# Fitting an antibody to a charged loop and helix on a RadC-like protein

An arginine and a glutamate sit close together on this site, flanked by histidines, a proline and a leucine. A binder must replace the water around opposite charges while also covering the nonpolar surface beside them. The target is a bacterial RadC-like JAB domain-containing protein, and the binder is an antibody Fv with a heavy chain (HC) and a light chain (LC).

Target sequence: MFELKFEDKVKVWKDLRTNLETHPRPFEALLHFVSKLPRSSSKTNAWDPKAKIEPWHLIEKDAFTEYEIAQLTAYTLQLTDRFCSSQIEIHISKETKKSILLYLVTVDNFIVIGYNNGITTVEELPTTVVSQKIYKMPTLN

Starting design: VH: QVQLVESGGGLVKPGGSLRLSCAASGFTFDDYVMTWIRQAPGQGLEWVSYIFVDGNWIYYADSVKGRFTISRDNAKNSLFLQMNSLRVEDTAVYYCARDDLDIGLDVWGQGTTVTVSS VL: DIQMTQSPSSLSASVGDRVTITCRASQSIRRYVNWYQQKPGKAPKLLIYAASTLQSGVPSRFSGSGSGTDFTLTISSLQPEDFATYYCQQIYDSPKTTFGQGTRLEIK

Structure prediction before any mutation:
Amino acid sequence: MFELKFEDKVKVWKDLRTNLETHPRPFEALLHFVSKLPRSSSKTNAWDPKAKIEPWHLIEKDAFTEYEIAQLTAYTLQLTDRFCSSQIEIHISKETKKSILLYLVTVDNFIVIGYNNGITTVEELPTTVVSQKIYKMPTLN
Amino acid sequence: QVQLVESGGGLVKPGGSLRLSCAASGFTFDDYVMTWIRQAPGQGLEWVSYIFVDGNWIYYADSVKGRFTISRDNAKNSLFLQMNSLRVEDTAVYYCARDDLDIGLDVWGQGTTVTVSS
Amino acid sequence: DIQMTQSPSSLSASVGDRVTITCRASQSIRRYVNWYQQKPGKAPKLLIYAASTLQSGVPSRFSGSGSGTDFTLTISSLQPEDFATYYCQQIYDSPKTTFGQGTRLEIK
């Protein structure tokens, strides 16, 4: 719950990352966590690389845009021993049939997090979902 | 007290339809994944369907895909299974179960019986 | 798909016996196995998760072990209320999950 003081938010986020290290269903657990975060109707300019926010500033926020949810998802995985060496990318994608933007996180070019608020694979992702911009998250080790 | 109670089972002819319900109480329903598990007479347990906490991410066993629809109403603490084009092999006791992502299927209902027979 | 094969399919034992039930996965699933007990006419009850962790309220005579493909459920001293059918379940491939075919434990 991110209605807390900053120190308590950091603790909750650290407990999540610790739980992911041995979790049998880590992507479901992560998706569950972010699904409970308050959403913002504000728009972040996700196309501007300078709009990238540091993880600790992101966790301090009280409400999140869809892009910020993708950023938090990616950072959370990066900051675990389990996934710190994984290839993690944020894709700004377009669902071409609906002309809407999606913010998807990929892990090892295989797992896709955030499509229909669920988890799928790159192979199962509809061909009408086309990546427009890719942010490759640098490895931390 | 944490509880799940299924209803809506009955006797139906092949090709027919039934709607199962599962009423939840004693816990924060929208914090949990929900599942349907079935058990044919004298047989083991078979997973049927999965619905994520917000109701948007759904998955089905191949044996029921296209015929069954899982849904949830988090405001009413209720889980549903719409069963269409029923077959004799769908005859089973149907359980709803709460899935704690850290643990597993930690709370089950008592089951409701579906019999598909000519 | 990940198949779970239980052994034996049925077992007769006496109160006080040590009982071991095994479950084999068709591929490595690390420790992501749960065990359930089901009595006739009742819903299954979770006993053990993560291969070896006892669910709250489960008697300590139940234990689980294993990793990879081979898993065991052990009852150290069988009690009259333990006569039931036992199922293993893999949750490695969630949301797709599979149960073993069951092991029926009967009074000798």
């Amino acid at each position: 719950m991110f209605e807390l003081k900053f120190e308590d938010k950091v603790k909750v986020w650290k407990d999540l990352r610790t739980n992911l290290e041995t979790h049998p269903r880590p992507f479901e657990a992560l998706l569950h966590f972010v699904s409970k975060l308050p959403r913002s109707s504000s728009k972040t300019n996700a196309w501007d690389p300078k709009a990238k926010i540091e993880p600790w500033h992101l966790i301090e926020k009280d409400a999140f845009t869809e892009y910020e949810i993708a950023q938090l998802t990616a950072y959370t995985l990066q900051l675990t021993d389990r996934f710190c060496s994984s290839q993690i990318e944020i894709h700004i994608s377009k669902e071409t049939k609906k002309s809407i933007l999606l913010y998807l996180v990929t892990v090892d070019n295989f797992i896709v997090i955030g499509y229909n608020n669920g988890i799928t694979t790159v192979e199962e992702l509809p061909t009408t979902v086309v990546s427009q911009k890719i942010y490759k998250m640098p490895t931390l080790n | 007290q944490v509880q799940l109670v299924e209803s809506g089972g009955g006797l139906v002819k092949p090709g027919g339809s039934l709607r199962l319900s599962c009423a939840a109480s004693g816990f924060t329903f929208d914090d949990y994944v929900m599942t349907w598990i079935r058990q044919a007479p004298g047989q083991g347990l078979e997973w049927v369907s999965y619905i994520f906490v917000d109701g948007n991410w759904i998955y089905y066993a191949d044996s029921v895909k296209g015929r069954f629809t899982i849904s949830r109403d988090n405001a009413k603490n209720s889980l549903f299974l719409q069963m269409n084009s029923l077959r004799v092999e769908d005859t089973a006791v149907y359980y709803c179960a709460r899935d704690d992502l850290d643990i597993g299927l930690d709370v089950w209902g008592q089951g409701t019986t579906v019999t598909v027979s000519s | 798909d990940i198949q779970m094969t239980q052994s034996p399919s049925s077992l007769s034992a006496s109160v006080g016996d040590r009982v071991t039930i095994t479950c084999r996965a068709s591929q490595s699933i690390r420790r992501y196995v749960n065990w359930y007990q089901q009595k006739p006419g009742k819903a299954p009850k979770l006993l053990i998760y993560a291969a070896s962790t006892l669910q709250s309220g489960v008697p300590s005579r139940f234990s689980g072990s294993g990793s990879g493909t081979d898993f065991t459920l052990t009852i150290s001293s069988l009690q009259p209320e333990d006569f039931a059918t036992y199922y293993c379940q893999q949750i490695y491939d969630s949301p797709k999950t599979t149960f073993g075919q069951g092991t029926r434990l009967e009074i000798k």

Numbering runs sequentially along each chain shown, not by an antibody scheme. Every structure here, and every gain, loss or tie in binding, is computed rather than measured. Each mutant is compared with the working design, the best one so far.

## Around target R25 and E28

Q: HC D99, in CDR-H3, forms a salt bridge with target R25. What does D99N do?

A: Predicted affinity falls sharply, and the mutant has no reliable pose. Asparagine keeps roughly the same shape but lacks the charge, so the ion pair is probably what matters.

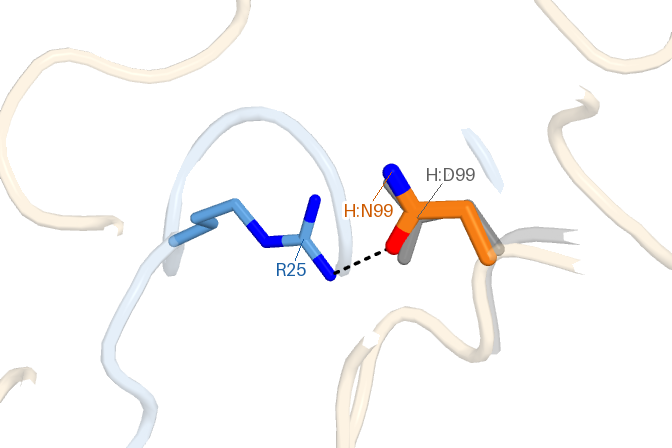
HC D99N beside target R25, with the old side chain gray, the new one orange and the target blue. In every panel, a dashed line is a polar contact in that particular model; only those that persist from model to model count as bonds in the text.

Q: The backbone of HC D100 hydrogen-bonds to target R25, while LC S94, in CDR-L3, rests against R25 and hydrogen-bonds to target E28. What about HC D100E with LC S94E?

A: Computed binding goes far down, leaving no trustworthy contacts to read. A glutamate at LC 94 might repel E28, but either substitution could be responsible.

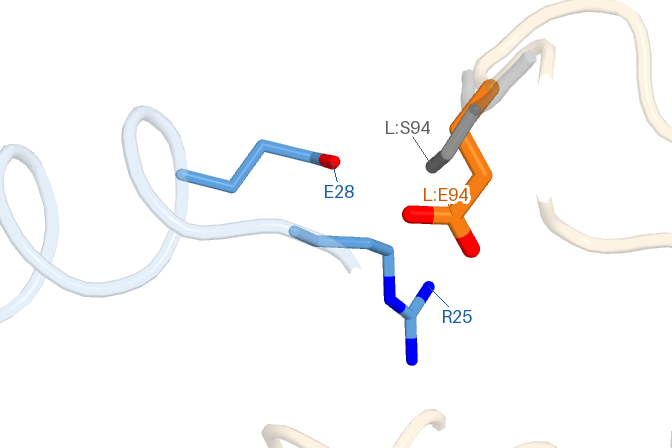
LC S94E laid onto the earlier pose, with target R25 and E28.

Q: HC D54, in CDR-H2, only grazes target N117. What if D54E accompanies S94N at the LC serine beside R25 and E28?

A: The predicted effect is strongly negative, and the placement is uncertain. Both substitutions keep their polarity and add bulk, so crowding is a possible cause.

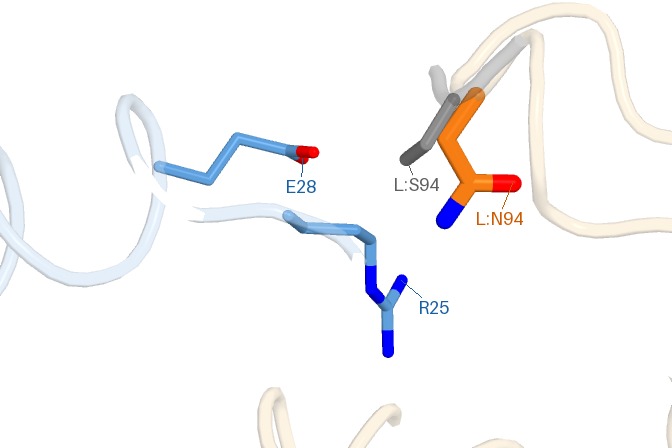
LC S94N overlaid on the earlier pose, near target R25 and E28.

Q: HC Y50 and LC S94 both hydrogen-bond to target E28. How does HC Y50H with LC S94R fare?

A: The modelled interaction gets much weaker, with no dependable pose. Histidine may fall short of E28, and an arginine that could pair with E28 would also crowd the like-charged R25.

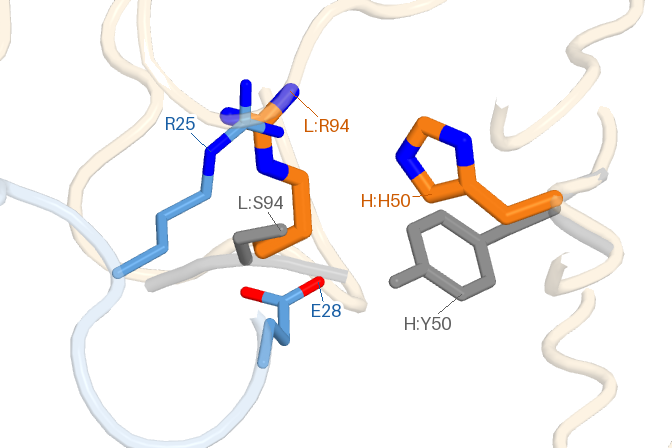
LC S94R and HC Y50H placed on the earlier pose, with target R25 and E28.

## The helix face and the proline loop

Q: HC F52, in CDR-H2, lies against L31 and H32 of the target helix. What happens with F52L?

A: This mutant is predicted to bind far worse and cannot be placed with confidence. Leucine is still hydrophobic, which suggests that the patch needs the flat shape of the phenyl ring too.

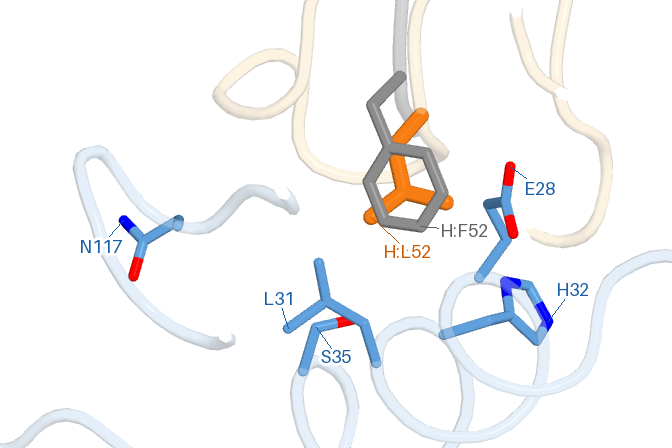
HC F52L with target E28, L31, H32, S35 and N117.

Q: LC Y32, in CDR-L1, covers target H23 and P24. What does Y32T bring?

A: Predicted affinity rises, and this becomes the working design. T32 keeps the P24 contact and gives up H23, while LC I91 now reaches target R25. Removing the bulky ring plausibly lets the target loop settle against the LC.

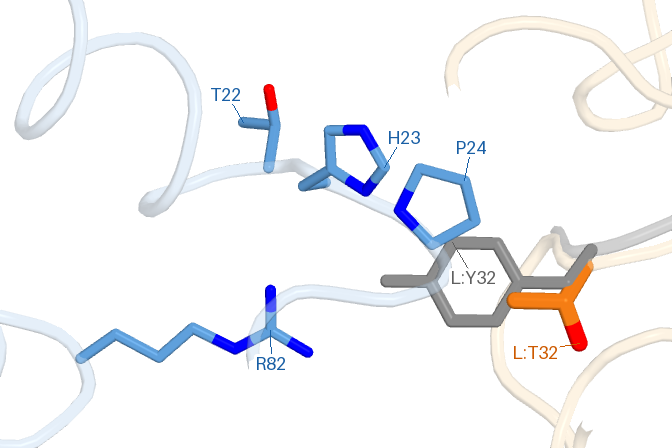
LC Y32T with target T22, H23, P24 and R82.

## CDR-H3 and its neighbors

Q: HC D100 meets target R25 through its backbone. What is the effect of D100R alone?

A: Computed binding drops steeply, and no convincing pose emerges. A backbone contact does not explain this. Since the glutamate mutant also fares badly, the short aspartate may help shape CDR-H3.

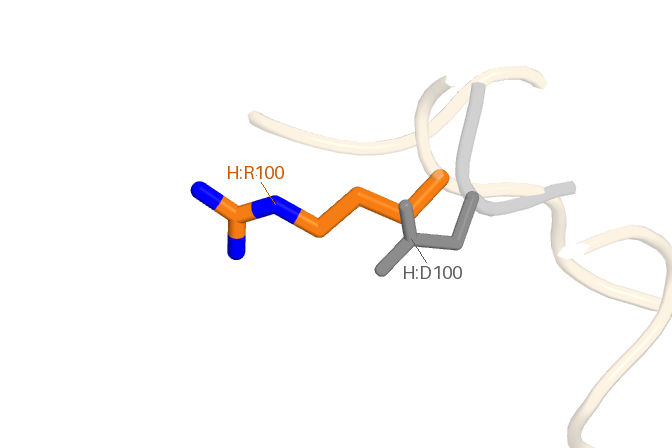
HC D100R laid onto the earlier pose, with no target residue near enough to draw.

Q: HC D102 hydrogen-bonds to target H23, and LC I91 touches target P24 and R25. What comes of HC D102I with LC I91Y?

A: The pair is predicted to bind much worse, with its pose in doubt. Isoleucine cannot make the side-chain hydrogen bond, and tyrosine may overfill the space by P24. The two effects cannot be separated.

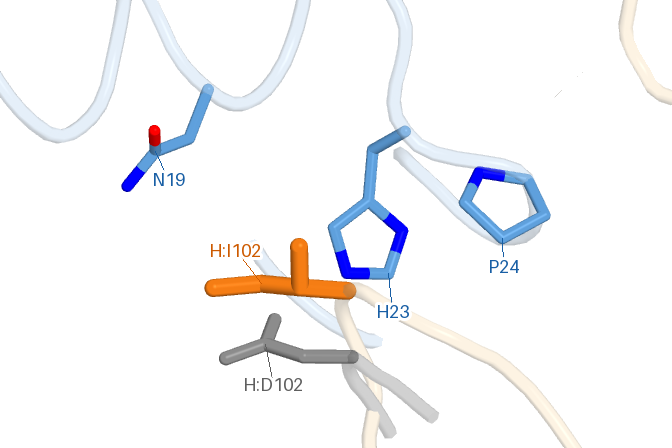
HC D102I with target N19, H23 and P24.

Q: Suppose HC F52, on target L31 and H32, and HC D100, by target R25, change together as F52W and D100K?

A: Predicted affinity falls a long way, and the complex is poorly defined. Tryptophan may be too large, but D100K resembles the costly D100R and could account for the loss alone.

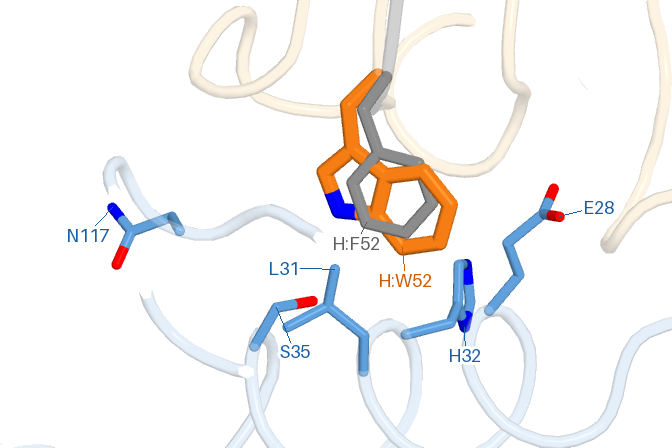
HC F52W overlaid on the earlier pose, with target E28, L31, H32, S35 and N117.

Q: What about HC F52I at the same helix patch, plus LC S94Y at the serine touching target R25 and E28?

A: The result is a large negative predicted effect, without a credible pose. Isoleucine lacks a ring, as leucine does, and tyrosine may not fit where serine sits.

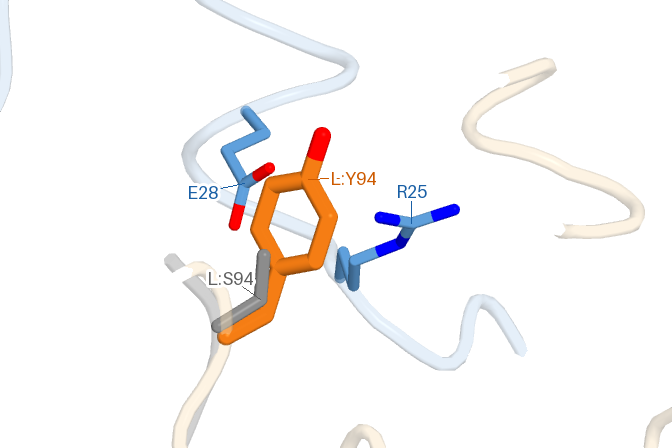
LC S94Y placed on the earlier pose, beside target R25 and E28.

Q: HC L101 lies against target E28 and H32, with its backbone bonded to R25. How does L101K do alongside HC D54Q, at the fringe near target N117?

A: The modelled interaction weakens greatly, and its geometry is unresolved. Lysine might pair with E28, but it would also bring a charge into a packed spot near R25. D54Q may contribute too.

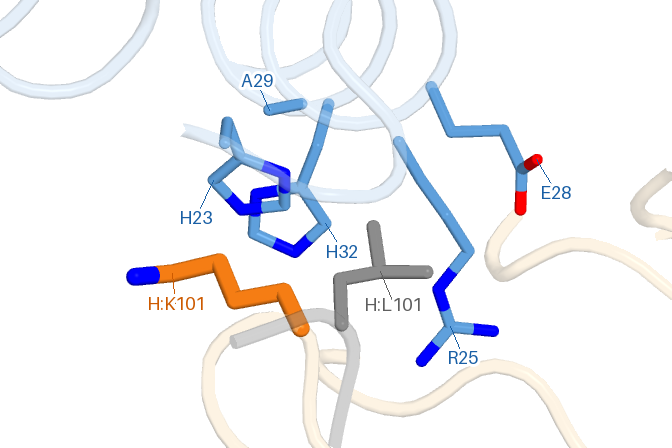
HC L101K laid onto the earlier pose, with target H23, R25, E28, A29 and H32.

Q: HC F52 covers target L31 and H32, and HC D99 pairs with target R25. What follows from F52N with D99N?

A: Computed binding goes far down, and no pose can be trusted. D99N does this by itself in the starting design, so the mutant says little about F52N.

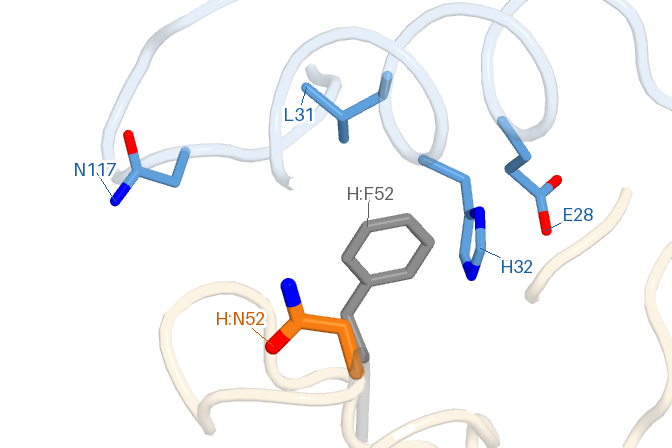
HC F52N overlaid on the earlier pose, with target E28, L31, H32 and N117.

## Along target residues 22 to 25

Q: HC Y59 just brushes target E124, and LC T32 touches target P24. What do HC Y59S and LC T32A do?

A: The mutant is predicted to bind better, and both substitutions carry forward. S59 makes no lasting target contact, while A32 still meets P24. A methyl group seems to be enough against the proline, though the contacts do not explain the gain or show which substitution supplies it.

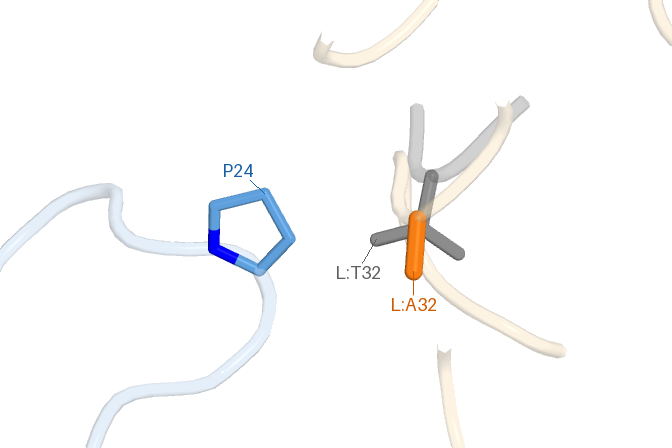
LC T32A with target P24.

Q: LC R31 has no persistent target contact, and LC I91 sits against target P24 and R25. What about R31N with I91V?

A: The modelled interaction gets stronger, and both join the working design. N31 hydrogen-bonds to the backbone of target T22, and V91 touches only R25. LC A50 now meets P24 and LC R30 lies against target R82, despite their like charges, while HC L101 loses its backbone bond to R25. The shorter side chains may together let the LC sit closer.

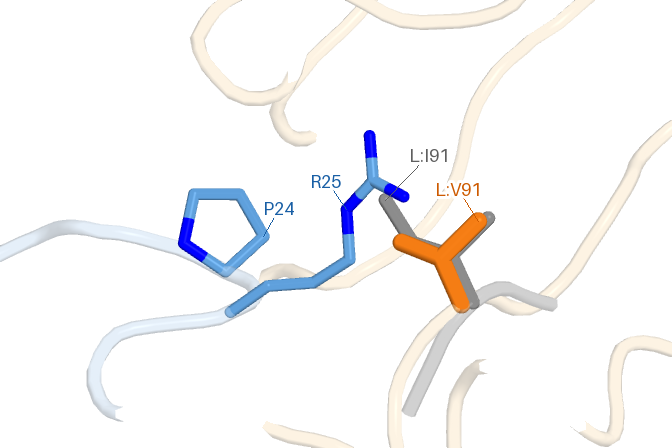
LC I91V with target P24 and R25.

Q: HC L101 now bonds to target H23 through its backbone and still lies against E28 and H32. What does L101I change?

A: Predicted affinity holds about level, so leucine stays. I101 keeps those contacts, adds target A29 and restores the backbone bond to R25, but LC K96 loses a salt bridge with target E124. These shifts may cancel out.

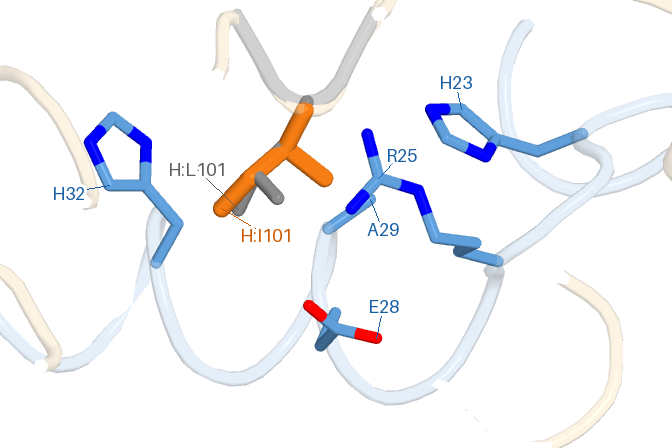
HC L101I with target H23, R25, E28, A29 and H32.

## The whole interface

The best design carries HC Y59S and LC R31N, Y32A and I91V. It is predicted to bind far better than the starting design, and its modelled interface is confident.

Final design: VH: QVQLVESGGGLVKPGGSLRLSCAASGFTFDDYVMTWIRQAPGQGLEWVSYIFVDGNWISYADSVKGRFTISRDNAKNSLFLQMNSLRVEDTAVYYCARDDLDIGLDVWGQGTTVTVSS VL: DIQMTQSPSSLSASVGDRVTITCRASQSIRNAVNWYQQKPGKAPKLLIYAASTLQSGVPSRFSGSGSGTDFTLTISSLQPEDFATYYCQQVYDSPKTTFGQGTRLEIK

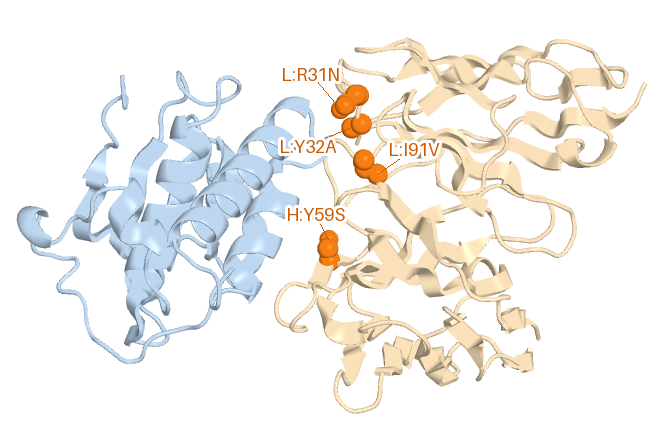
The final complex, with the target pale blue, the binder pale orange and side chains that differ from the start as orange spheres.

The predictions favor an acid at HC 99 for target R25, phenylalanine at HC 52 against L31 and H32, and leucine or isoleucine at HC 101. Target E28 takes hydrogen bonds from HC Y50 and LC S94, and HC D102 bonds to N19 and H23, though none of these binder residues is changed alone. HC W57 on L31, G118 and I119, and the salt bridges from HC D31 to K36 and LC K96 to E124, are present but untested.

Along the target's proline loop, the predictions favor small side chains at LC 32 and, more tentatively, valine at LC 91 with asparagine at LC 31 to meet the T22 backbone. They argue against neutralizing HC D99, removing the ring of HC F52 or putting a long basic residue at HC 100. Enlarging LC S94 also looks risky, although every such mutant carries a second substitution.